Fitting an antibody to an anti-anti-sigma factor

A methionine lies in a hydrophobic patch on this target, an anti-anti-sigma factor from the bacterial candidate phyla, with glutamates along one helix of the site and lysines along another. The binder is an antibody Fv. All structures and binding changes described here come from computer prediction, with no laboratory measurement.

Target sequence: MADTFQVTVRKEPNYAVLYTDGYINNTGGEKIAQECYKMLDEGIKNFILNLAKSPIVNSVGIAVLIELIERVREDGEKVIFCNCTPVISKTFKIMGLTQYAELYNDEKEAVAHIHS

Starting antibody: VH: DVQLQESGPSLVKPSQTLSLTCSVTGDSIRKHLWSWIRKFPGNRLEYMGYVFSEDFKIYNPSLKSRISITRDTSKNQYYLDLNSVTTEDTATYYCANYDLDYWGQGTLVTVSA VL: DIVLTQSPATLSVTPGNSVSLSCRASQSDDNNLHWYQQKSHESPRLLIKFASQLVSGIPSRFSGSGSGTDFTLSINSVETEDFGMYFCQQRDNGIATFGGGTKLEIK

The two are predicted to dock like this:
């Protein structure tokens, strides 16, 4: 299960949406981060992580996501999350990530936030 | 294999700052979250907080502004500073990873005049 | 915030007999409850994660059960090396909370 992580991307002029599919462990987190760093170098400043198809995450995967958030805040604008499953939402809360991360119920709300 | 070891003074005077170091071997601290925990006389455990970076750290509200946890990735170490200590801060201090499955051996710190 | 109440505070047992240790959480949090052992002069050791998942290297005489607010650590046929403190632990908002502990001692 952990070996089949996939990311697909939808680019817009001022943001990108990343659709993740699979377990967000070290490998999954790094694949997300590499896509975001590539687009950050291309001038995209805002990233929406749509986690609808990611059923679980571990502490190492979250640590990679925190590093991504910090890099984008320094060199771009923001990383925000949407469509977290109940399991992912619970894990973010237990770990304290909800104190730092911006989470929205769905992609429409996340996009609206970027435009505000 | 990840190993953690605490170091620092065993005796601190009231009102001073308690400063401890955790040295980590077997893995880089850069991409992980790292904790401090203490055990009081009477076997009560208190989680003090964790650090990832200067801007990403979480502290137990019970310690308020007295606590600071920092790291130095070049030395593969992270640190605890606890300000304005009293005798009630006498405890065995442990460093551990975030998941609390790797612990140091612990170091007893006594706060006494 | 989370309060974990462990009972009994002290449990005396003859080696070879079985025991159960109780942990009651003030908040329901599914199976997000973990068990630790701490022997004299040692660091805490993780035994059970997520209520019932035995950690690799821990003897199979240890088991965990429960969900929600009521959790049990069971030790089948206690051995002399099992005496010490046992703590339950949950986490919320990044902060771990430990129960007050149960001291397992020889009868």
């Amino acid at each position: 299960m952990a070996d089949t992580f996939q990311v697909t991307v939808r680019k817009e002029p001022n943001y990108a949406v990343l659709y993740t599919d699979g377990y967000i462990n070290n490998t999954g987190g790094e694949k997300i981060a590499q896509e975001c760093y590539k687009m950050l170098d291309e001038g995209i400043k805002n990233f929406i992580l749509n986690l609808a198809k990611s059923p679980i995450v571990n502490s190492v995967g979250i640590a990679v996501l925190i590093e991504l958030i910090e890099r984008v805040r320094e060199d771009g604008e923001k990383v925000i999350f949407c469509n977290c499953t109940p399991v992912i939402s619970k894990t973010f809360k237990i770990m304290g990530l909800t104190q730092y991360a911006e989470l929205y119920n769905d992609e429409k709300e996340a996009v609206a936030h970027i435009h505000s | 294999d990840v190993q953690l070891q605490e170091s620092g003074p065993s005796l601190v005077k009231p009102s001073q700052t308690l400063s401890l170091t955790c040295s980590v071997t077997g893995d880089s601290i850069r991409k992980h979250l790292w904790s401090w925990i203490r055990k009081f006389p009477g076997n009560r455990l208190e989680y003090m907080g964790y650090v990832f970076s200067e801007d990403f750290k979480i502290y137990n509200p019970s310690l308020k502004s007295r606590i600071s946890i920092t790291r130095d990735t070049s030395k593969n170490q992270y640190y605890l500073d606890l300000n304005s200590v009293t005798t009630e801060d006498t405890a065995t201090y442990y460093c551990a990873n975030y998941d609390l499955d790797y612990w140091g051996q612990g170091t007893l710190v006594t706060v006494s005049a | 915030d989370i309060v974990l109440t462990q009972s009994p505070a002290t449990l005396s047992v003859t080696p070879g007999n079985s025991v159960s240790l109780s942990c009651r959480a003030s908040q329901s949090d599914d199976n997000n409850l973990h068990w630790y052992q701490q022997k004299s002069h040692e660091s805490p050791r993780l035994l059970i994660k997520f209520a019932s998942q035995l950690v690799s290297g821990i003897p199979s005489r240890f088991s965990g059960s429960g969900s929600g607010t009521d959790f049990t650590l069971s030790i089948n046929s206690v051995e002399t090396e099992d005496f010490g403190m046992y703590f339950c632990q949950q986490r919320d908002n990044g902060i771990a909370t430990f129960g007050g502990g149960t001291k397992l001692e020889i009868k």

Numbering runs sequentially along each chain and follows no antibody scheme. Antibody residues are marked heavy or light, and unmarked residues belong to the target. Each mutant is made from, and compared with, the incumbent, the best design so far.

At the start, heavy CDR-H1 reaches the target's Glu30 and Glu67, CDR-H2 covers Ile66, Glu70 and Tyr100, and CDR-H3 meets Ser59 and that methionine, Met95. The light chain faces Lys90, Lys93 and Ile94.

What happens with heavy R30K/I58L and light D30E? The result is a large predicted loss. In CDR-H1, heavy Lys30 lacks the arginine's salt bridge to Glu67. In CDR-H2, heavy Leu58 touches only Gln99, where isoleucine also covered Gly96 and Tyr100. In CDR-L1, light Glu30 gives up the salt bridge to Lys90. A new hydrogen bond from heavy Tyr98 to the Met95 backbone does not compensate. Each substitution preserves charge, so reach and shape seem to matter, though none can be blamed alone.

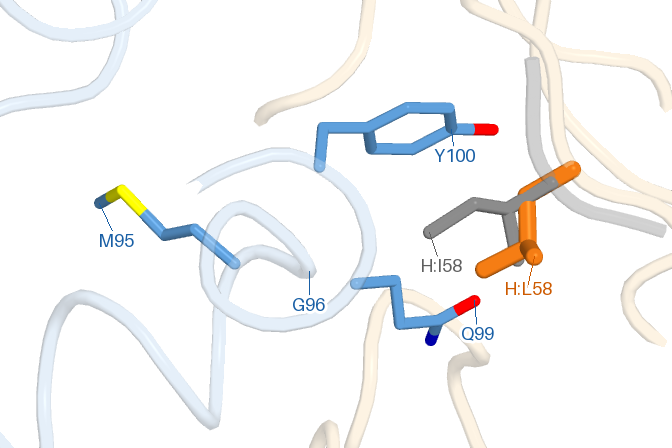
Heavy I58L, with the old side chain gray and the new one orange, beside target Met95, Gly96, Gln99 and Tyr100 in blue. The close-ups each come from a single predicted structure, whose polar contacts are dashed; some don't hold up in repeat predictions, and the text doesn't count them.

How does heavy L33H fare? Predicted affinity falls steeply. Heavy Leu33 of CDR-H1 only brushes Ser59, Ala63, Ile66 and Met95, yet with histidine the antibody cannot be placed reliably on the target. A polar ring may be hard to accommodate over this largely nonpolar surface.

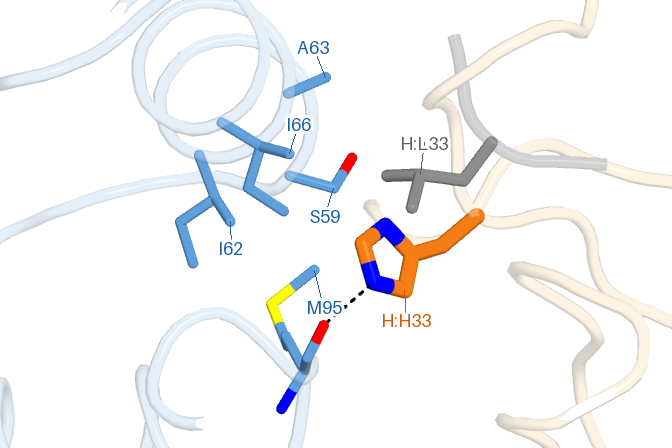
Heavy L33H near target Ser59, Ile62, Ala63, Ile66 and Met95.

What does heavy S53K do? It is predicted to destabilize the complex severely. Heavy Ser53 of CDR-H2 hydrogen-bonds to Glu70. Lysine could in principle pair with that acid, but the mutant has no dependable binding arrangement, perhaps because the position leaves little room for a long side chain.

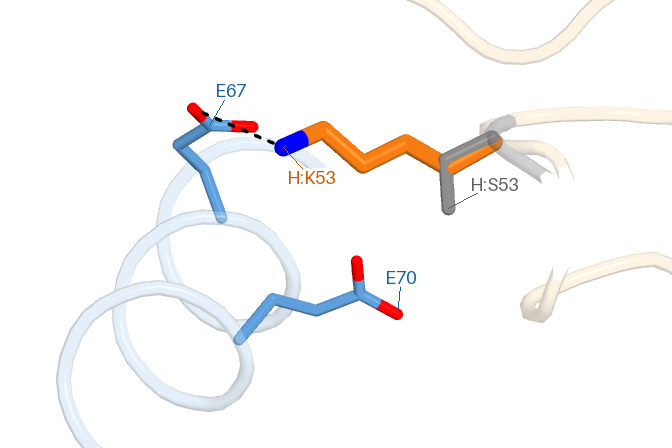
Heavy S53K beside target Glu67 and Glu70.

What comes of heavy K57T with light D92Y/N93D? Predicted affinity is about unchanged, and the starting design remains the incumbent. Heavy Thr57 loses the backbone hydrogen bond to Tyr100. In CDR-L3, light Tyr92 trades a salt bridge to Lys93 for a glancing contact, while light Asp93 keeps the backbone bond to Lys93 but drops the one to Gln99. These lost contacts may contribute little, or their loss may be offset.

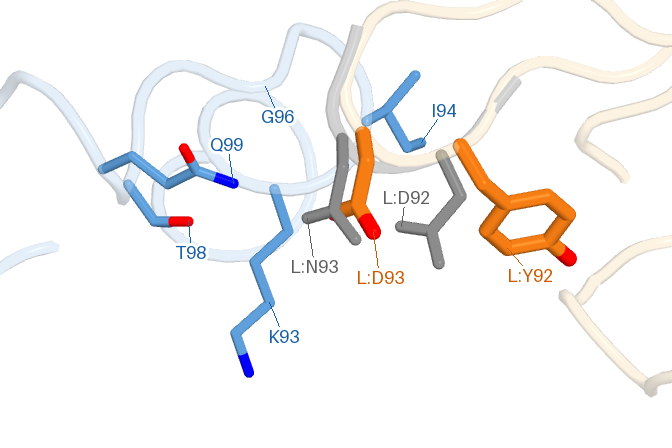
Light D92Y/N93D near target Lys93, Ile94 and Gln99.

How does heavy K31R compare? It brings a predicted gain and becomes the incumbent. Heavy Lys31 already forms salt bridges with Glu30 and Glu67; arginine keeps them and also rests against Glu67. Its broad guanidinium group plausibly fits this acidic corner more closely.

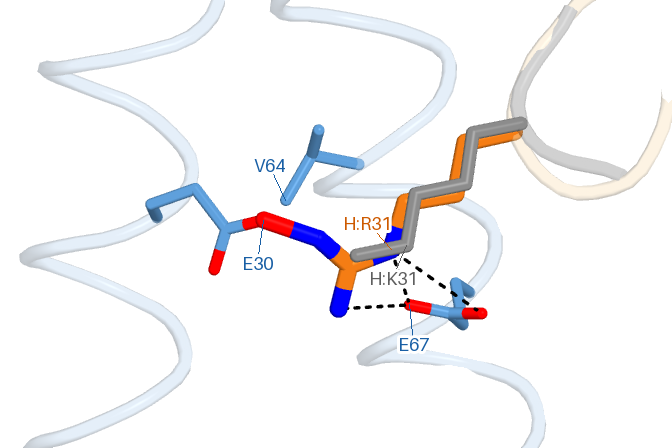
Heavy K31R with target Glu30, Val64 and Glu67.

What follows from heavy K57L/Y98F? Predicted affinity rises, and both substitutions join heavy Arg31 in the incumbent. Heavy Leu57 retains the backbone hydrogen bond to Tyr100, and heavy Phe98 in CDR-H3 lies against Ser59 and Met95 as tyrosine did. The unchanged contacts do not explain the gain. Removing a hydroxyl near methionine might help, but neither substitution is tested alone.

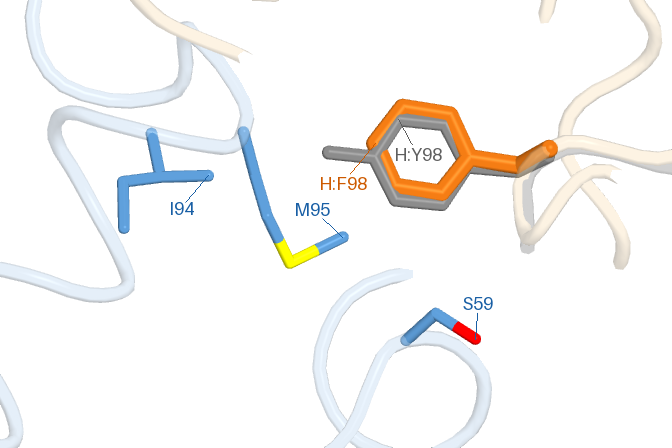
Heavy Y98F beside target Ser59, Ile94 and Met95.

What about heavy F52H/S53R/D99N? The predicted loss is large, and the antibody sits differently. Heavy Phe52 of CDR-H2 spans Ala63, Ile66, Glu67 and Glu70; histidine keeps only Ile66 and Glu70 of these, adding a hydrogen bond to Tyr100. Heavy Arg53 forms a salt bridge with Glu70 but approaches the similarly charged Arg73, and heavy Asn99 in CDR-H3 loses the hydrogen bond to Ser59. Any of these changes could contribute.

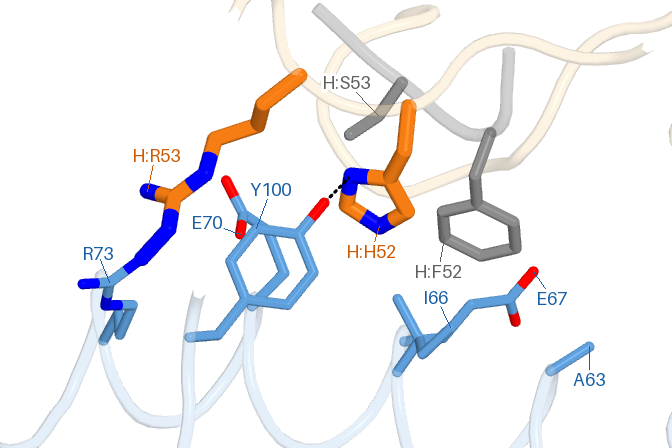
Heavy F52H/S53R among target Ala63, Ile66, Glu67, Glu70, Arg73 and Tyr100.

How does heavy D99Y fare with light R91Y? The pair is predicted to destabilize the complex greatly. The antibody shifts: heavy Tyr99 leaves Ser59 for Val60, Ala63 and Glu67, hydrogen-bonding to the last, while light Tyr91 in CDR-L3 meets Ser59 and Val60 instead of Ile94. Both rings find partners, but apparently in a poorer overall arrangement.

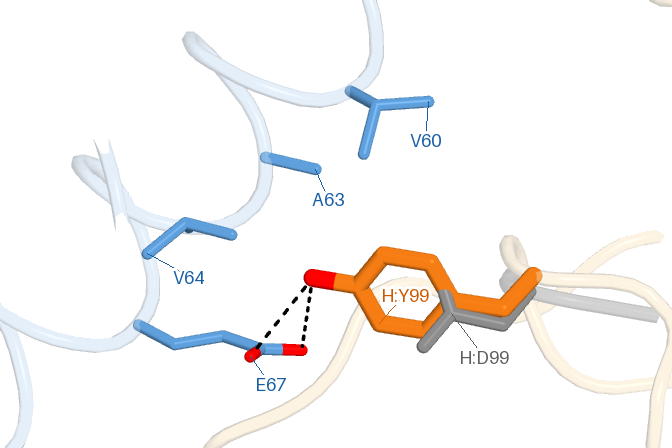
Heavy D99Y near target Val60, Ala63, Val64 and Glu67, with the old binder laid onto the new pose.

What is the effect of heavy I58L with light D92Q? Predicted affinity drops sharply. Heavy Leu58 merely grazes Gly96, losing isoleucine's fit against Gly96, Gln99 and Tyr100, and neutral light Gln92 cannot keep the salt bridge to Lys93. Heavy Leu33 gains contact with Met95, to little avail. Both mutants carrying heavy I58L lose packing and fare badly, suggesting that isoleucine's branching matters, although neither isolates it.

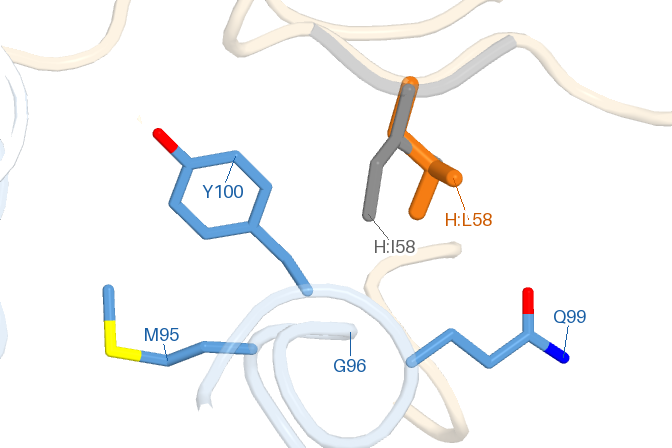
Heavy I58L near target Met95, Gly96, Gln99 and Tyr100.

What does heavy S53N change? It gives a predicted loss. Asparagine hydrogen-bonds to Glu70 just as serine does, but neighbouring heavy Phe52 loses its contact with that glutamate. The extra bulk probably disturbs the local fit.

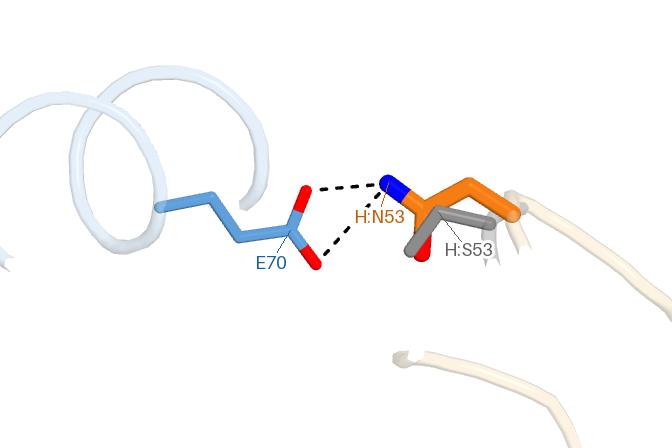
Heavy S53N beside target Glu70.

Where does heavy R31S/F52Y with light D92L lead? Predicted affinity falls. Short, uncharged heavy Ser31 forfeits the salt bridges to Glu30 and Glu67, heavy Tyr52 loses Ala63, and light Leu92 leans on Lys93 without pairing with its charge. Lost electrostatic attraction is a plausible cause, but the altered ring may share the blame.

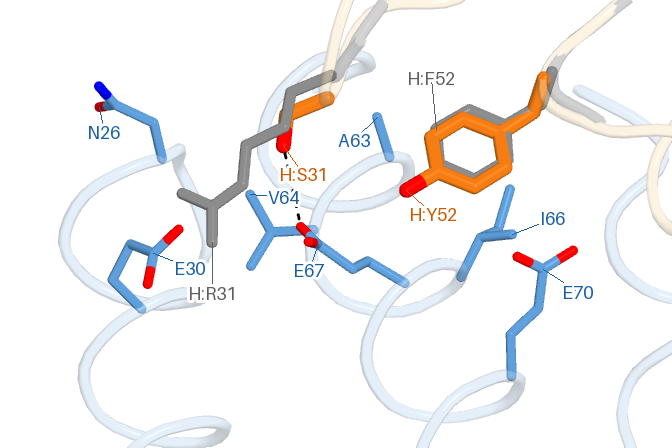
Heavy R31S/F52Y with target Glu30, Ala63, Ile66, Glu67 and Glu70.

What does heavy D99Y do by itself? It causes a large predicted loss. With tyrosine replacing the aspartate that hydrogen-bonds to Ser59, no trustworthy placement of the antibody emerges. There are thus no new contacts to interpret, though the bulky ring seems poorly tolerated in this background.

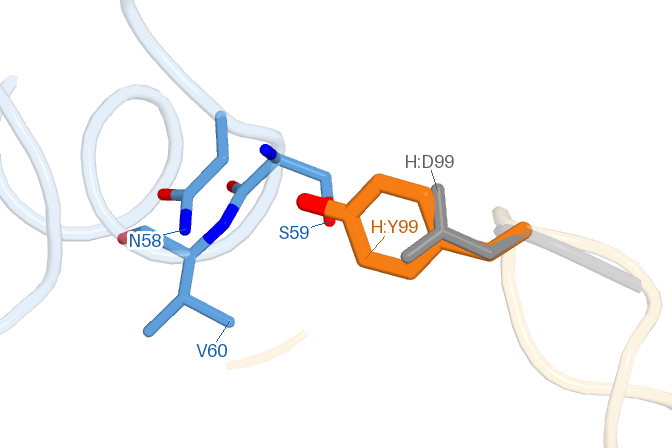
Heavy D99Y near target Asn58, Ser59 and Val60, with the mutant laid onto the earlier design's pose.

How does heavy R31E/F56W turn out? It is predicted to destabilize the complex. Heavy Glu31 puts a negative charge beside Glu30 and Glu67, while heavy Arg30 loses its salt bridge to Glu67 and heavy Ile58 slips off Tyr100. In CDR-H2, heavy Trp56 adds Ile69 to the phenylalanine's contacts with Ile66, Leu97 and Tyr100. Repulsion is the likelier culprit, leaving the value of tryptophan unknown.

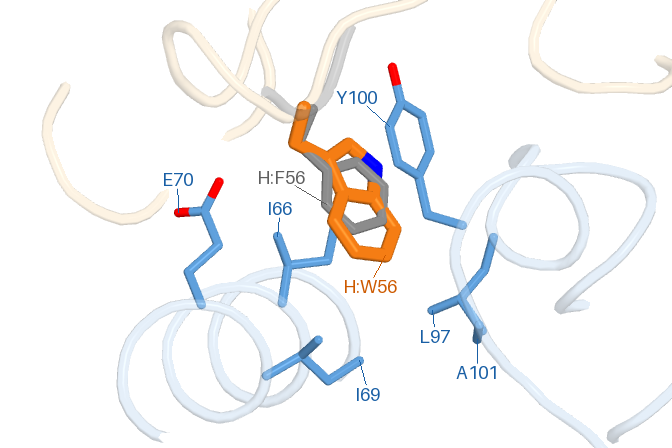
Heavy F56W among target Ile66, Ile69, Leu97 and Tyr100.

What happens on reverting with heavy R31K? Predicted affinity holds roughly steady, and the incumbent keeps arginine. Lysine retains the salt bridge to Glu30 but lets go of Glu67. Arginine's earlier advantage does not reappear here, so positive charge may matter more than which residue supplies it.

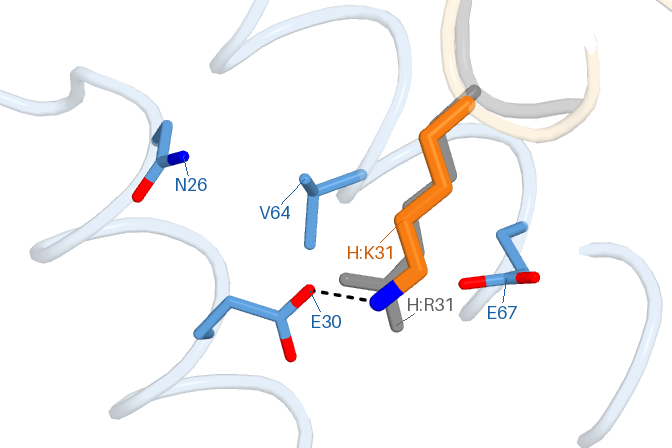
Heavy R31K with target Asn26, Glu30, Val64 and Glu67.

What results from heavy F52K with light N93E? A large loss is predicted. Heavy Lys52 touches Ala63 and Ile66 but, despite its charge, engages neither Glu67 nor Glu70, and heavy Arg31 also loses Glu67. Light Glu93 gains a salt bridge and packing with Lys93, plus a backbone hydrogen bond to Gln99. The damage around the missing ring apparently outweighs these additions.

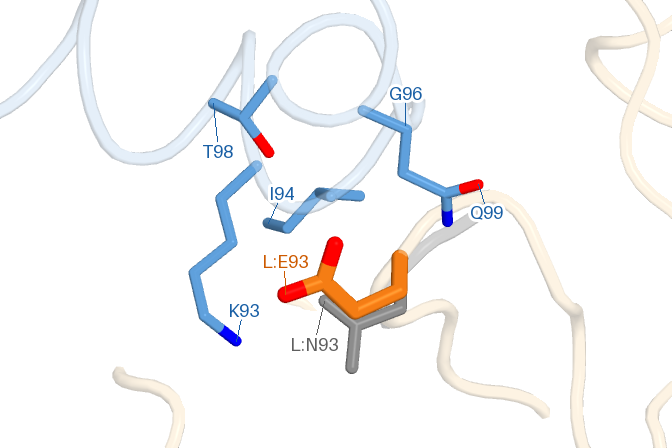
Light N93E beside target Lys93, Ile94 and Gln99.

How does heavy F52L compare? Predicted affinity declines. Leucine preserves the contacts with Ala63 and Ile66 but not those with Glu67 and Glu70. Hydrophobicity alone seems insufficient: the broad phenyl ring can also cover the glutamates' carbon stems.

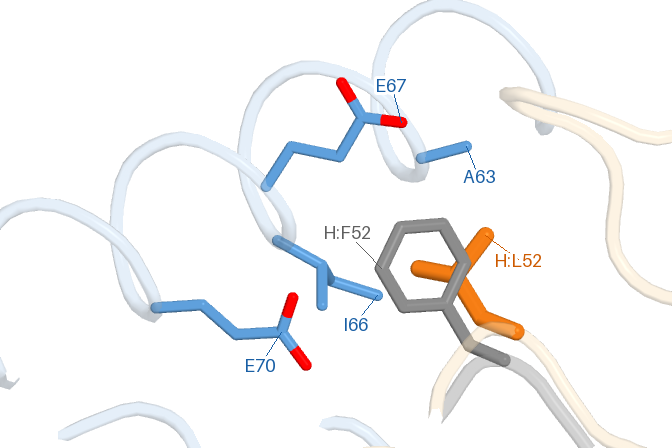
Heavy F52L against target Ala63, Ile66, Glu67 and Glu70.

What about heavy D55R/D99Y with light R91Y? This mutant is predicted to stabilize the complex and becomes the incumbent. Heavy Asp55 of CDR-H2 only skims Glu70 and Tyr100, whereas arginine reaches Glu74 in a salt bridge. Light Tyr91 keeps the contact with Ile94, and heavy Tyr99 trades the Ser59 hydrogen bond for faint contact with Ser59 and Met95. Elsewhere, heavy Leu33 settles on Met95 and light Asn93 gains packing and a hydrogen bond with Gln99, while heavy Arg30 loses Glu67, heavy Ile58 loses Tyr100 and heavy Phe98 loses Ser59. The same tyrosines gave a large predicted loss without heavy D55R, so that substitution makes the difference here, perhaps by anchoring the original orientation. Whether the tyrosines add anything is unknown.

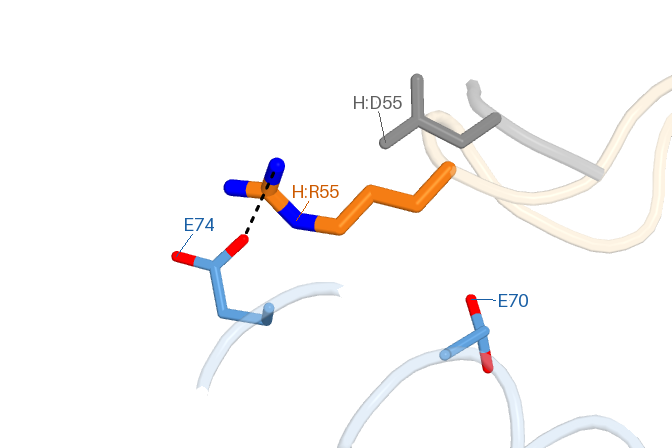
Heavy D55R with target Glu70 and Glu74.

That mutant is the best design overall. It carries heavy K31R/D55R/K57L/Y98F/D99Y and light R91Y, and shows a large predicted gain over the start, with a confidently modelled interface.

Final antibody: VH: DVQLQESGPSLVKPSQTLSLTCSVTGDSIRRHLWSWIRKFPGNRLEYMGYVFSERFLIYNPSLKSRISITRDTSKNQYYLDLNSVTTEDTATYYCANFYLDYWGQGTLVTVSA VL: DIVLTQSPATLSVTPGNSVSLSCRASQSDDNNLHWYQQKSHESPRLLIKFASQLVSGIPSRFSGSGSGTDFTLSINSVETEDFGMYFCQQYDNGIATFGGGTKLEIK

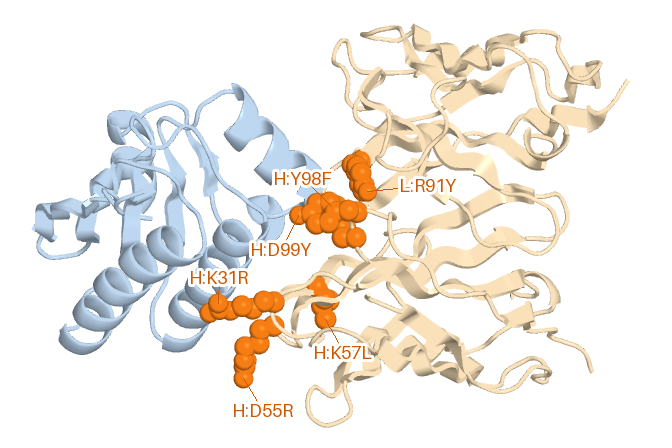
The whole final complex, with the target pale blue, the antibody pale orange and side chains that differ from the start as orange spheres.

What does this target want from a binder? The predictions favor positive charge facing its glutamates: arginine or lysine at heavy 31 near Glu30 and Glu67, and arginine at heavy 55 for Glu74. Alongside these, they favor phenylalanine at heavy 52, spanning Ala63 to Glu70, and a small hydrogen-bonding serine at heavy 53.

The favored design covers the hydrophobic patch with nonpolar side chains: heavy Leu33 and heavy Phe98 on Met95, heavy Phe56 on Ile66, Leu97 and Tyr100, and heavy Ile58 by Gly96 and Gln99. Light Tyr91 lies on Ile94, while heavy Tyr50, light Asn93 and light Gly94 hydrogen-bond to the target backbone from Lys93 to Met95.

The predictions argue against histidine at heavy 33, larger residues at heavy 53 and replacing heavy Phe52, and, less certainly, against an acid at heavy 31 or leucine at heavy 58. Tyrosine at heavy 99 fares well only in the company of heavy Arg55 and light Tyr91, so without them aspartate is the safer predicted choice.